# Shaping a minibinder's interface with a DUF4160 protein

The target is a DUF4160 domain-containing protein from Pseudomonadota.

Target sequence: MPVVLRVDGLRFFFYSNEGSPLEPAHIHVSEAEAEAKFWLEPDVRLARNDGFNAATLRRVTTIVQSHQKTFRRCRDEYFTDYGSV

Starting binder sequence: MSPYEIFIKLLEEGLKNLDDPEKIANEFFKLMTATDEYSDKAWDILAKIINVLTDYAELMRYAMDEERKEELKEELRKLIEKYIERLKKEAAQ

The predicted pose of the binder on its target:
Amino acid sequence: MPVVLRVDGLRFFFYSNEGSPLEPAHIHVSEAEAEAKFWLEPDVRLARNDGFNAATLRRVTTIVQSHQKTFRRCRDEYFTDYGSV
Amino acid sequence: MSPYEIFIKLLEEGLKNLDDPEKIANEFFKLMTATDEYSDKAWDILAKIINVLTDYAELMRYAMDEERKEELKEELRKLIEKYIERLKKEAAQ
């Protein structure tokens, strides 16, 4: 699974085998045993929070919002190698 | 206005439409990103509400049939009502 960004103990990643059916563009973030999922389109929206407390979730959200375009670009570039569909 | 009163209002709107708990969760998410003025207790409650709503949104998204979705909605209704009761106590203090 490609890790797009590491900030302290936070890992921001997407799964390399984005399954069928495709979901809207999203990013996962993990730290220790906590994980969250954010939709990246049309705006950053929370898809799931599993274990982050409010302070960390706010901090993670700020990072995702700041890198929304980068995360979308990295995802698009990674999956472009599979050709146009 | 007390944050607890705002939370109650959003949850009561959620009770009107349990088909889309992710929408309600994201109203709470907007509150979380729009202010930093809440107490630690209010933030803790807000995070727990978001966790429950997003957990049920995922469960409902992948529910195998309408009967399972209705079971999940009823479970979510009870949880939301429980949070409203807690929030009313907090707002009264």

All structures and binding effects described here are computed predictions, which only experiments could confirm.

## The strand face around target Arg45 and Arg48

Step 1 puts valine in place of Asp55, a residue on binder helix 3 that forms a salt bridge with target Arg48. Computed binding goes up sharply, and this variant becomes the parent sequence, on which further substitutions are made. Val55 only grazes target Asn49, but binder Asn51 gains a hydrogen bond to the backbone of target Gly51. The benefit may therefore come from how the neighbouring part of the helix settles, more than from valine's own contact.

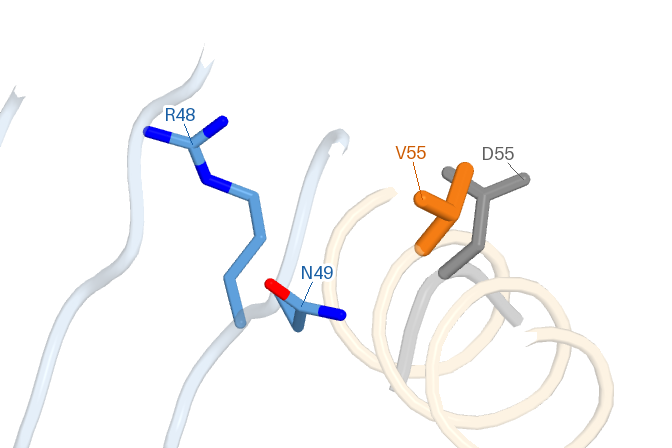
Valine (orange) in place of binder Asp55 (gray), with target Arg48 and Asn49 in blue. Here and below, any dashes link polar atoms that lie close in one sampled model; some don't hold up in repeat predictions, and the text doesn't count them.

Step 2 tries glutamate in place of Asn26 on binder helix 2, where the asparagine hydrogen-bonds to the backbone of target Leu46. The modelled interface deteriorates, so the parent sequence stands. Glu26 rests against target Arg45 without that bond, and in this pose the new contact seems a poor exchange.

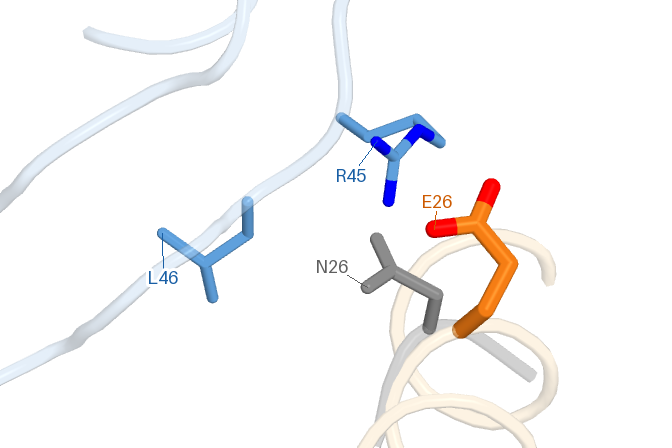
Glutamate in place of binder Asn26, beside target Arg45 and Leu46.

Binder Glu22, also on helix 2, hydrogen-bonds to target Trp39 and forms a salt bridge with target Arg45. With tyrosine in place of Glu22 in step 3, computed binding goes down steeply, and the substitution is dropped. The binder can no longer be placed reliably, probably because a bulky, neutral ring cannot replace a carboxylate next to arginine.

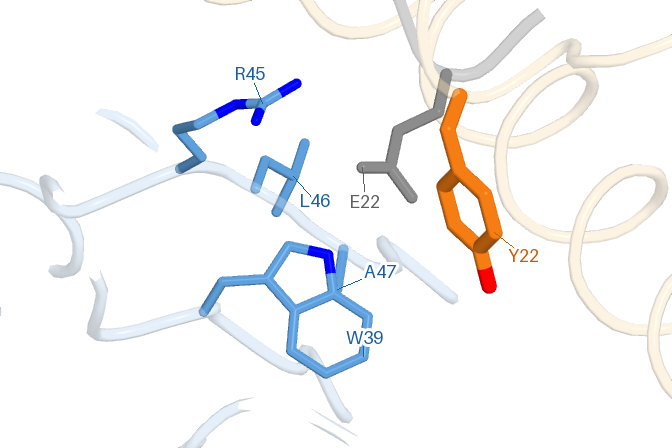
Tyrosine in place of binder Glu22, near target Trp39 and Arg45.

Step 4 introduces leucine in place of Phe28, a residue of binder helix 2 with no lasting target contact. Computed binding goes down, and phenylalanine stays. Leu28 makes no lasting contact either, yet binder Asn51 loses its bond to target Gly51. The ring may support the binder's own packing and so affect the interface indirectly.

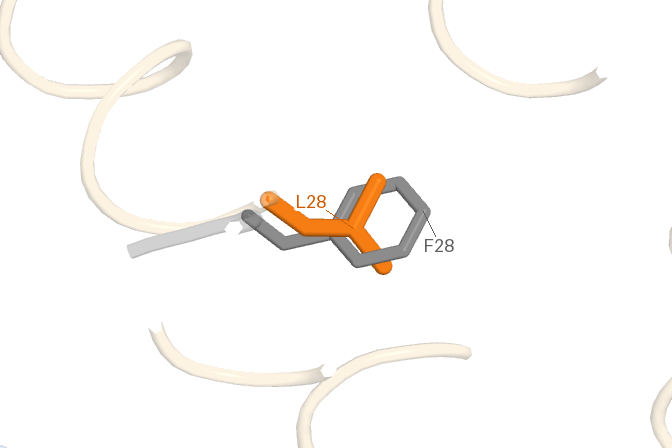
Leucine in place of binder Phe28, with no target residue near enough to show.

Step 5 puts lysine in place of binder Glu22, the partner of target Trp39 and Arg45. The modelled interface deteriorates severely, leaving the parent sequence unchanged. No dependable pose emerges. Lysine would bring a positive charge up to the arginine, and like tyrosine it removes the acidic group, which is the likely common cause.

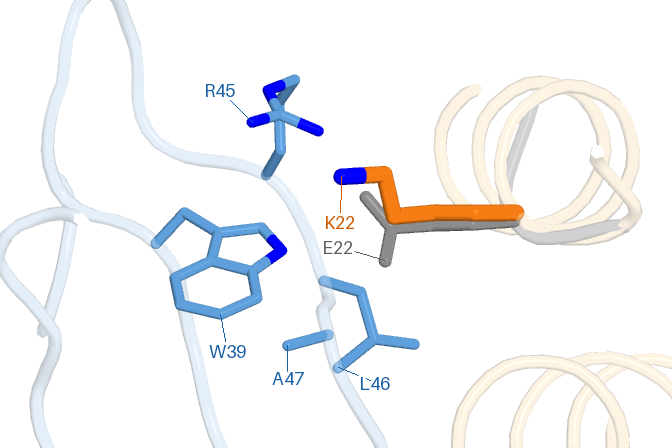
Lysine in place of binder Glu22, overlaid on the parent pose near target Trp39 and Arg45.

## Binder helix 3, from target Arg58 to Arg48

Step 6 combines four binder substitutions: glutamate in place of Asn26, leucine in place of Ala42, tyrosine in place of Trp43 and glutamate in place of Leu79. Asn26 bonds to the backbone of target Leu46, Trp43 lies against target Ala54 and Arg58, and the other two have no regular partner on the target. The modelled interface improves, and all four enter the parent sequence.

The binder shifts its pose. Tyr43 meets target Ala54, Leu57 and Arg58, Glu26 leans on target Arg45, and Leu42 and Glu79 remain unengaged. Elsewhere, the backbone of binder Tyr38 bonds to target Arg58, binder Asp40 reaches target Ala54, and binder Glu22 loses its bond to target Trp39. Binder Phe29 trades target Phe38 and Thr61 for Arg45. No single substitution can take the credit, although the new pose may explain why Glu26, unfavourable alone, is now accommodated.

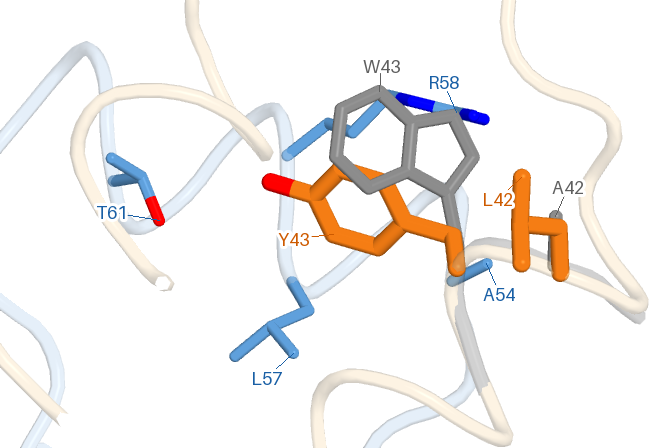
Tyrosine in place of binder Trp43 and leucine in place of Ala42, with the old binder overlaid on the new pose near target Ala54, Leu57 and Arg58.

In step 7 the binder receives alanine in place of Glu26, lysine in place of Asp40, serine in place of Ala47 and tyrosine in place of Asn51. Glu26 touches target Arg45, while Asp40 contacts target Ala54 and pairs with Arg58. Ala47 brushes target Leu46, Asn49 and Leu57, and Asn51 rests on target Arg48 while bonding to the Asn49 backbone.

Computed binding goes down a long way, and the set is discarded. There is no trustworthy pose to inspect. Charge reversal beside target Arg58 and loss of the asparagine's hydrogen bond are plausible causes, but the four effects cannot be separated.

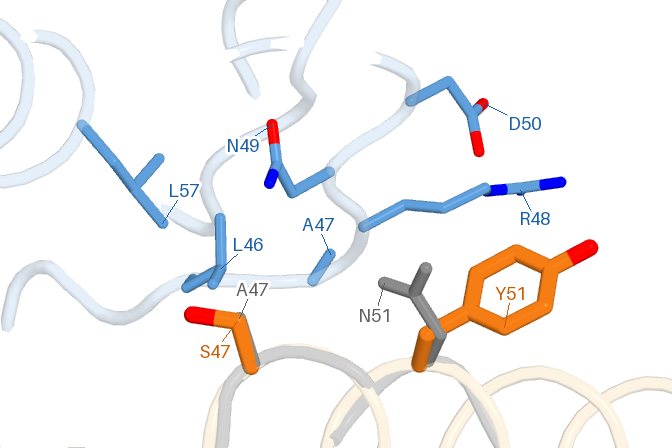
Tyrosine in place of binder Asn51 and serine in place of Ala47, overlaid on the parent pose near target Leu46, Arg48 and Asn49.

Step 8 puts aspartate in place of binder Val55, which by now has no persistent target contact. Computed binding goes up, and Asp55 rejoins the parent sequence. Its salt bridge with target Arg48 returns, and binder Phe29 regains target Thr61. Since the opposite exchange helps in step 1, the value of this charge pair appears to depend on the surrounding sequence and pose.

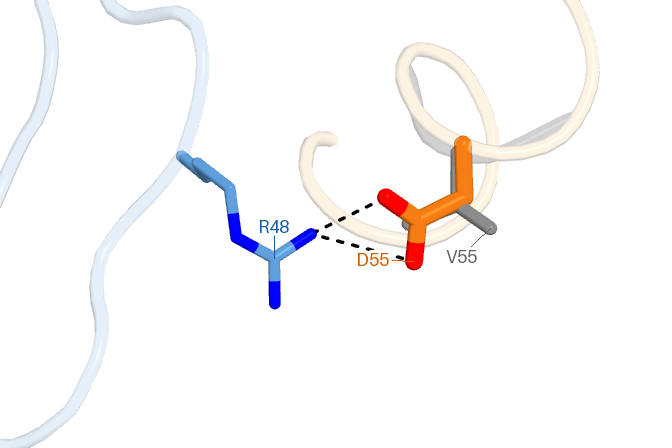
Aspartate in place of binder Val55, beside target Arg48.

Step 9 tests glutamate in place of binder Tyr43, whose ring covers target Ala54, Leu57 and Arg58. The modelled interface deteriorates greatly, and glutamate is rejected. The binder's position becomes uncertain. Although an acid could in principle pair with the arginine, this patch seems to need a broad ring against its nonpolar atoms.

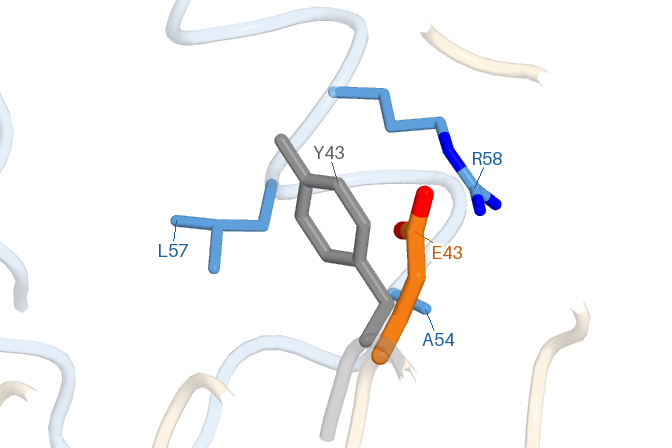
Glutamate in place of binder Tyr43, overlaid on the parent pose near target Ala54, Leu57 and Arg58.

Step 10 pairs tryptophan in place of binder Tyr43, on that same patch, with glutamate in place of binder Leu31, which lacks a steady target partner. The modelled interface improves, and both are carried forward. Trp43 lies against target Leu57 and Arg58, the backbone of binder Ser39 gains a hydrogen bond to that arginine, and Glu31 remains unengaged. The larger ring is a plausible contributor, though its effect is not isolated from that of Glu31.

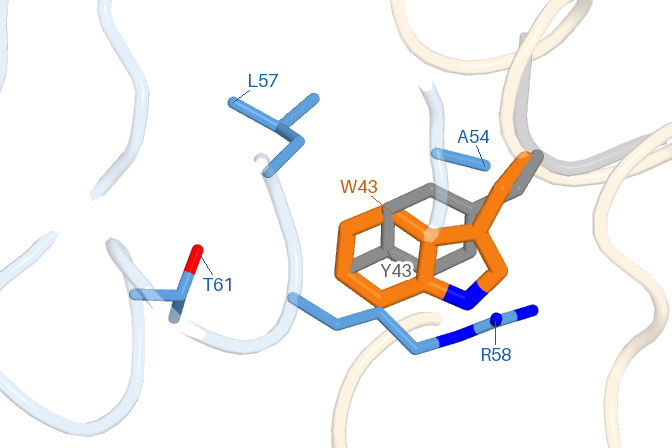
Tryptophan in place of binder Tyr43, with target Ala54, Leu57, Arg58 and Thr61.

Step 11 gives the binder aspartate in place of Ala25, methionine in place of Asp40, glutamate in place of Trp43 and glutamate in place of Asn51. In that order, the old residues skim target Arg45, engage target Ala54 and Arg58, cover target Leu57 and Arg58, and hold target Arg48 and Asn49. Computed binding goes down heavily, and none is kept. The model yields no reliable arrangement. Losing the ring at binder position 43 echoes step 9, but removing Asp40's salt bridge or changing the other two residues may also matter.

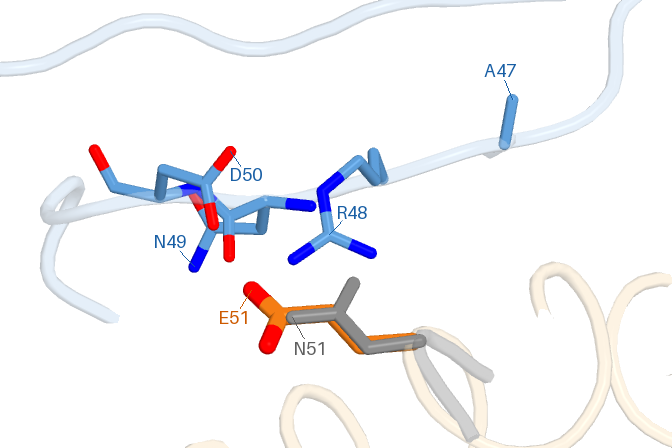
Glutamate in place of binder Asn51, overlaid on the parent pose near target Arg48, Asn49 and Asp50.

## Around target Leu46 and the binder's loop

Ile50 on binder helix 3 sits against target Leu46. When step 12 puts asparagine in place of Ile50, the modelled interface deteriorates markedly, so isoleucine is retained. Asn50 does form a hydrogen bond to the backbone of target Leu46. That bond apparently cannot repay the lost hydrophobic contact and the cost of taking an amide out of water.

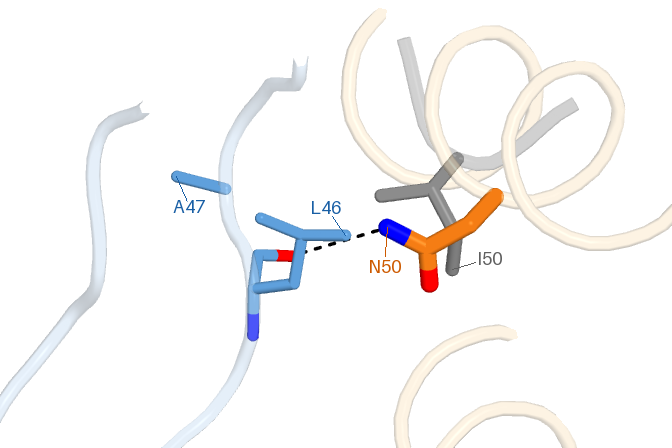
Asparagine in place of binder Ile50, beside target Leu46 and Ala47.

Step 13 tries tryptophan in place of binder Phe29, which nestles among target Arg45, Leu46 and Thr61. Computed binding is essentially unchanged, and the parent sequence keeps phenylalanine. Trp29 preserves those contacts, adds target Phe38 and hydrogen-bonds to the backbone of target Val44. The site seems to have room for a larger ring, but the contacts do not explain why the additions bring no gain.

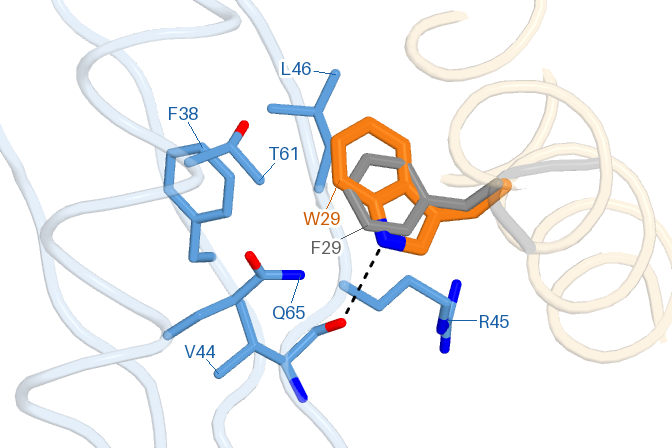
Tryptophan in place of binder Phe29, among target Phe38, Val44, Arg45, Leu46 and Thr61.

Step 14 uses alanine in place of Gly14, on binder helix 1 with no regular target contact, and arginine in place of binder Glu26, which touches target Arg45. The modelled interface holds about level, and neither substitution is adopted. Ala14 finds no partner, Arg26 still lies against target Arg45, and binder Ser39 loses its bond to target Arg58. Tolerance of either charge suggests that binder position 26 supplies mainly side-chain contact in this pose.

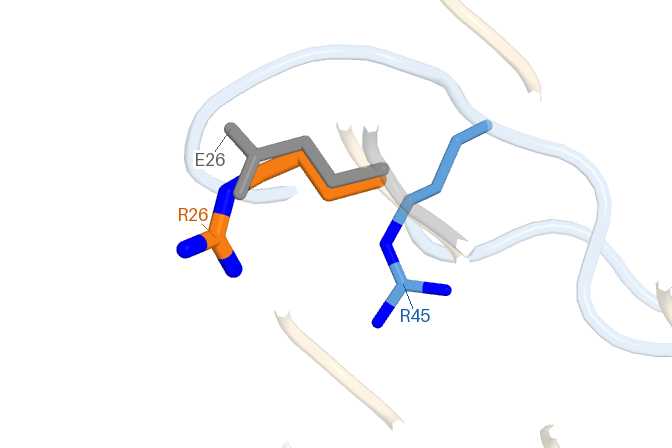
Arginine in place of binder Glu26, beside target Arg45.

Step 15 puts phenylalanine in place of Tyr38, a binder loop residue whose backbone hydrogen-bonds to target Arg58. Computed binding stays about the same, and tyrosine remains. Phe38 makes the same bond, which fits an interaction that has no need of the side-chain hydroxyl.

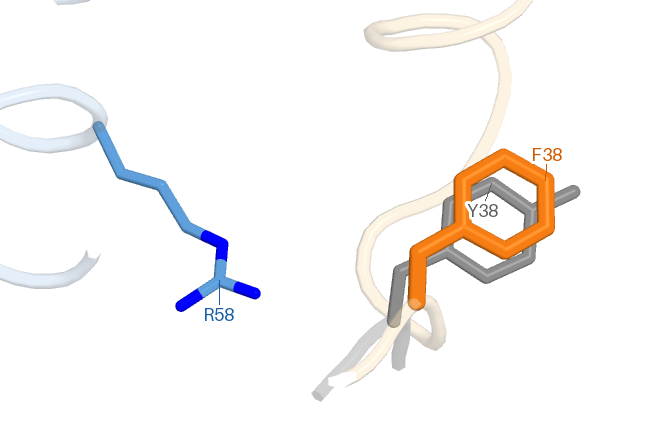
Phenylalanine in place of binder Tyr38, beside target Arg58.

Step 16 alters the binder with arginine in place of Glu26, asparagine in place of Ile50, phenylalanine in place of Lys69 and glutamate in place of Lys78. Glu26 contacts target Arg45 and Ile50 contacts target Leu46, while the two helix 4 lysines have no lasting target contact. Computed binding goes down drastically, and the parent sequence stands.

In a shifted pose, Asn50 scarcely reaches target Leu46, and the other three new residues are unengaged. Binder Thr33 picks up target Leu57 and Arg58, and binder Asp36 meets target Ala55. However, binder Glu22 and Phe29 lose their interactions with target Arg45, and binder Tyr38 its bond to target Arg58. Asn50 is the leading suspect, given its effect alone in step 12.

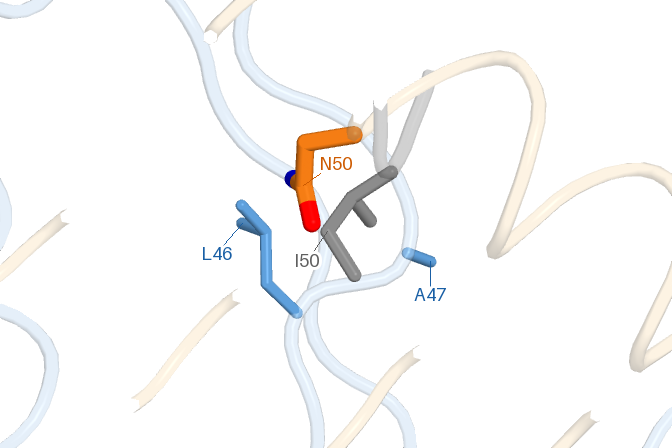
Asparagine in place of binder Ile50, shown with target Leu46 and Ala47.

Step 17 combines glutamine in place of binder Phe29 with phenylalanine in place of binder Asp44. Phe29 contacts target Arg45, Leu46 and Thr61, and Asp44 hydrogen-bonds to the backbone of target Ala54. The modelled interface deteriorates sharply, and both are set aside. No convincing pose is found. One substitution makes a nonpolar contact polar and the other removes a hydrogen-bonding side chain, so either or both could be responsible.

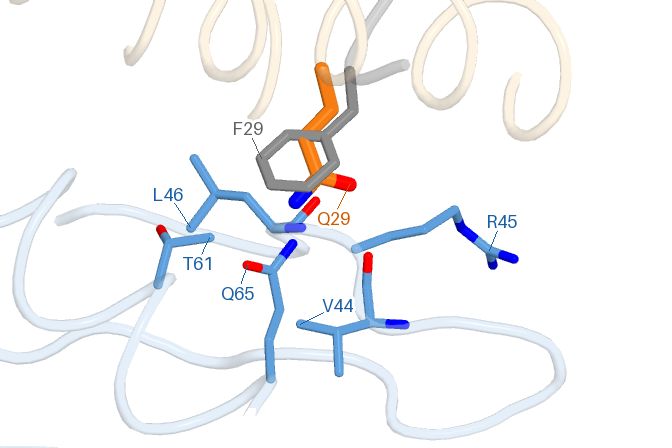
Glutamine in place of binder Phe29, near target Arg45, Leu46 and Thr61.

## The interface as a whole

The best design overall is the parent sequence established in step 10, with a confidently modelled interface and computed binding far above that of the start. It carries glutamate in place of Asn26, Leu31 and Leu79, and leucine in place of Ala42. Only Glu26 among these steadily touches the target, so the gain may owe much to indirect effects on the pose.

Final binder sequence: MSPYEIFIKLLEEGLKNLDDPEKIAEEFFKEMTATDEYSDKLWDILAKIINVLTDYAELMRYAMDEERKEELKEELRKEIEKYIERLKKEAAQ

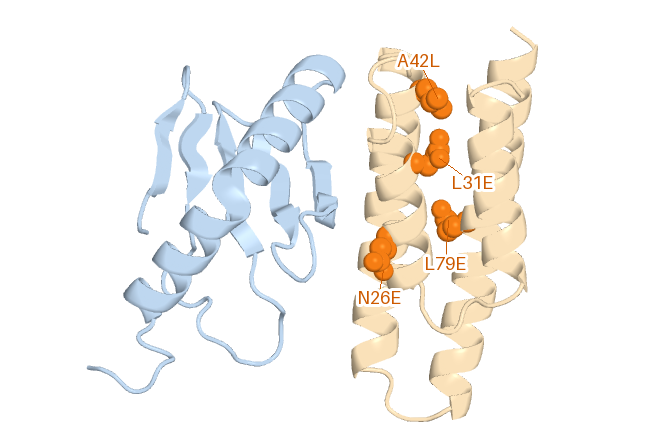
The final complex, with the target in pale blue, the binder in pale orange and side chains that differ from the start as orange spheres.

The predictions favor a binder with three hydrophobic anchors. Position 29 suits phenylalanine or tryptophan against target Arg45, Leu46 and Thr61. Position 43 suits tryptophan or tyrosine over target Leu57 and Arg58, and position 50 suits a nonpolar side chain such as isoleucine against target Leu46.

Around these anchors, they favor acids facing the target's arginines: binder Glu22 with Arg45, binder Asp40 with Arg58 and, in the final pose, binder Asp55 with Arg48. Binder Asp44, Asn51 and Thr54 add hydrogen bonds to the target backbone at Ala54, Asn49 and Ala47, respectively, though neither these three nor Asp40 is tested alone. The binder loop holds target Arg58 through the backbone of positions 38 and 39, and binder positions 26 and 38 tolerate some variation.

The predictions argue against polar replacements for the anchors, even ones that add a hydrogen bond, and against removing the acid at binder position 22. They also suggest keeping binder Phe28, which appears to matter without steadily touching the target.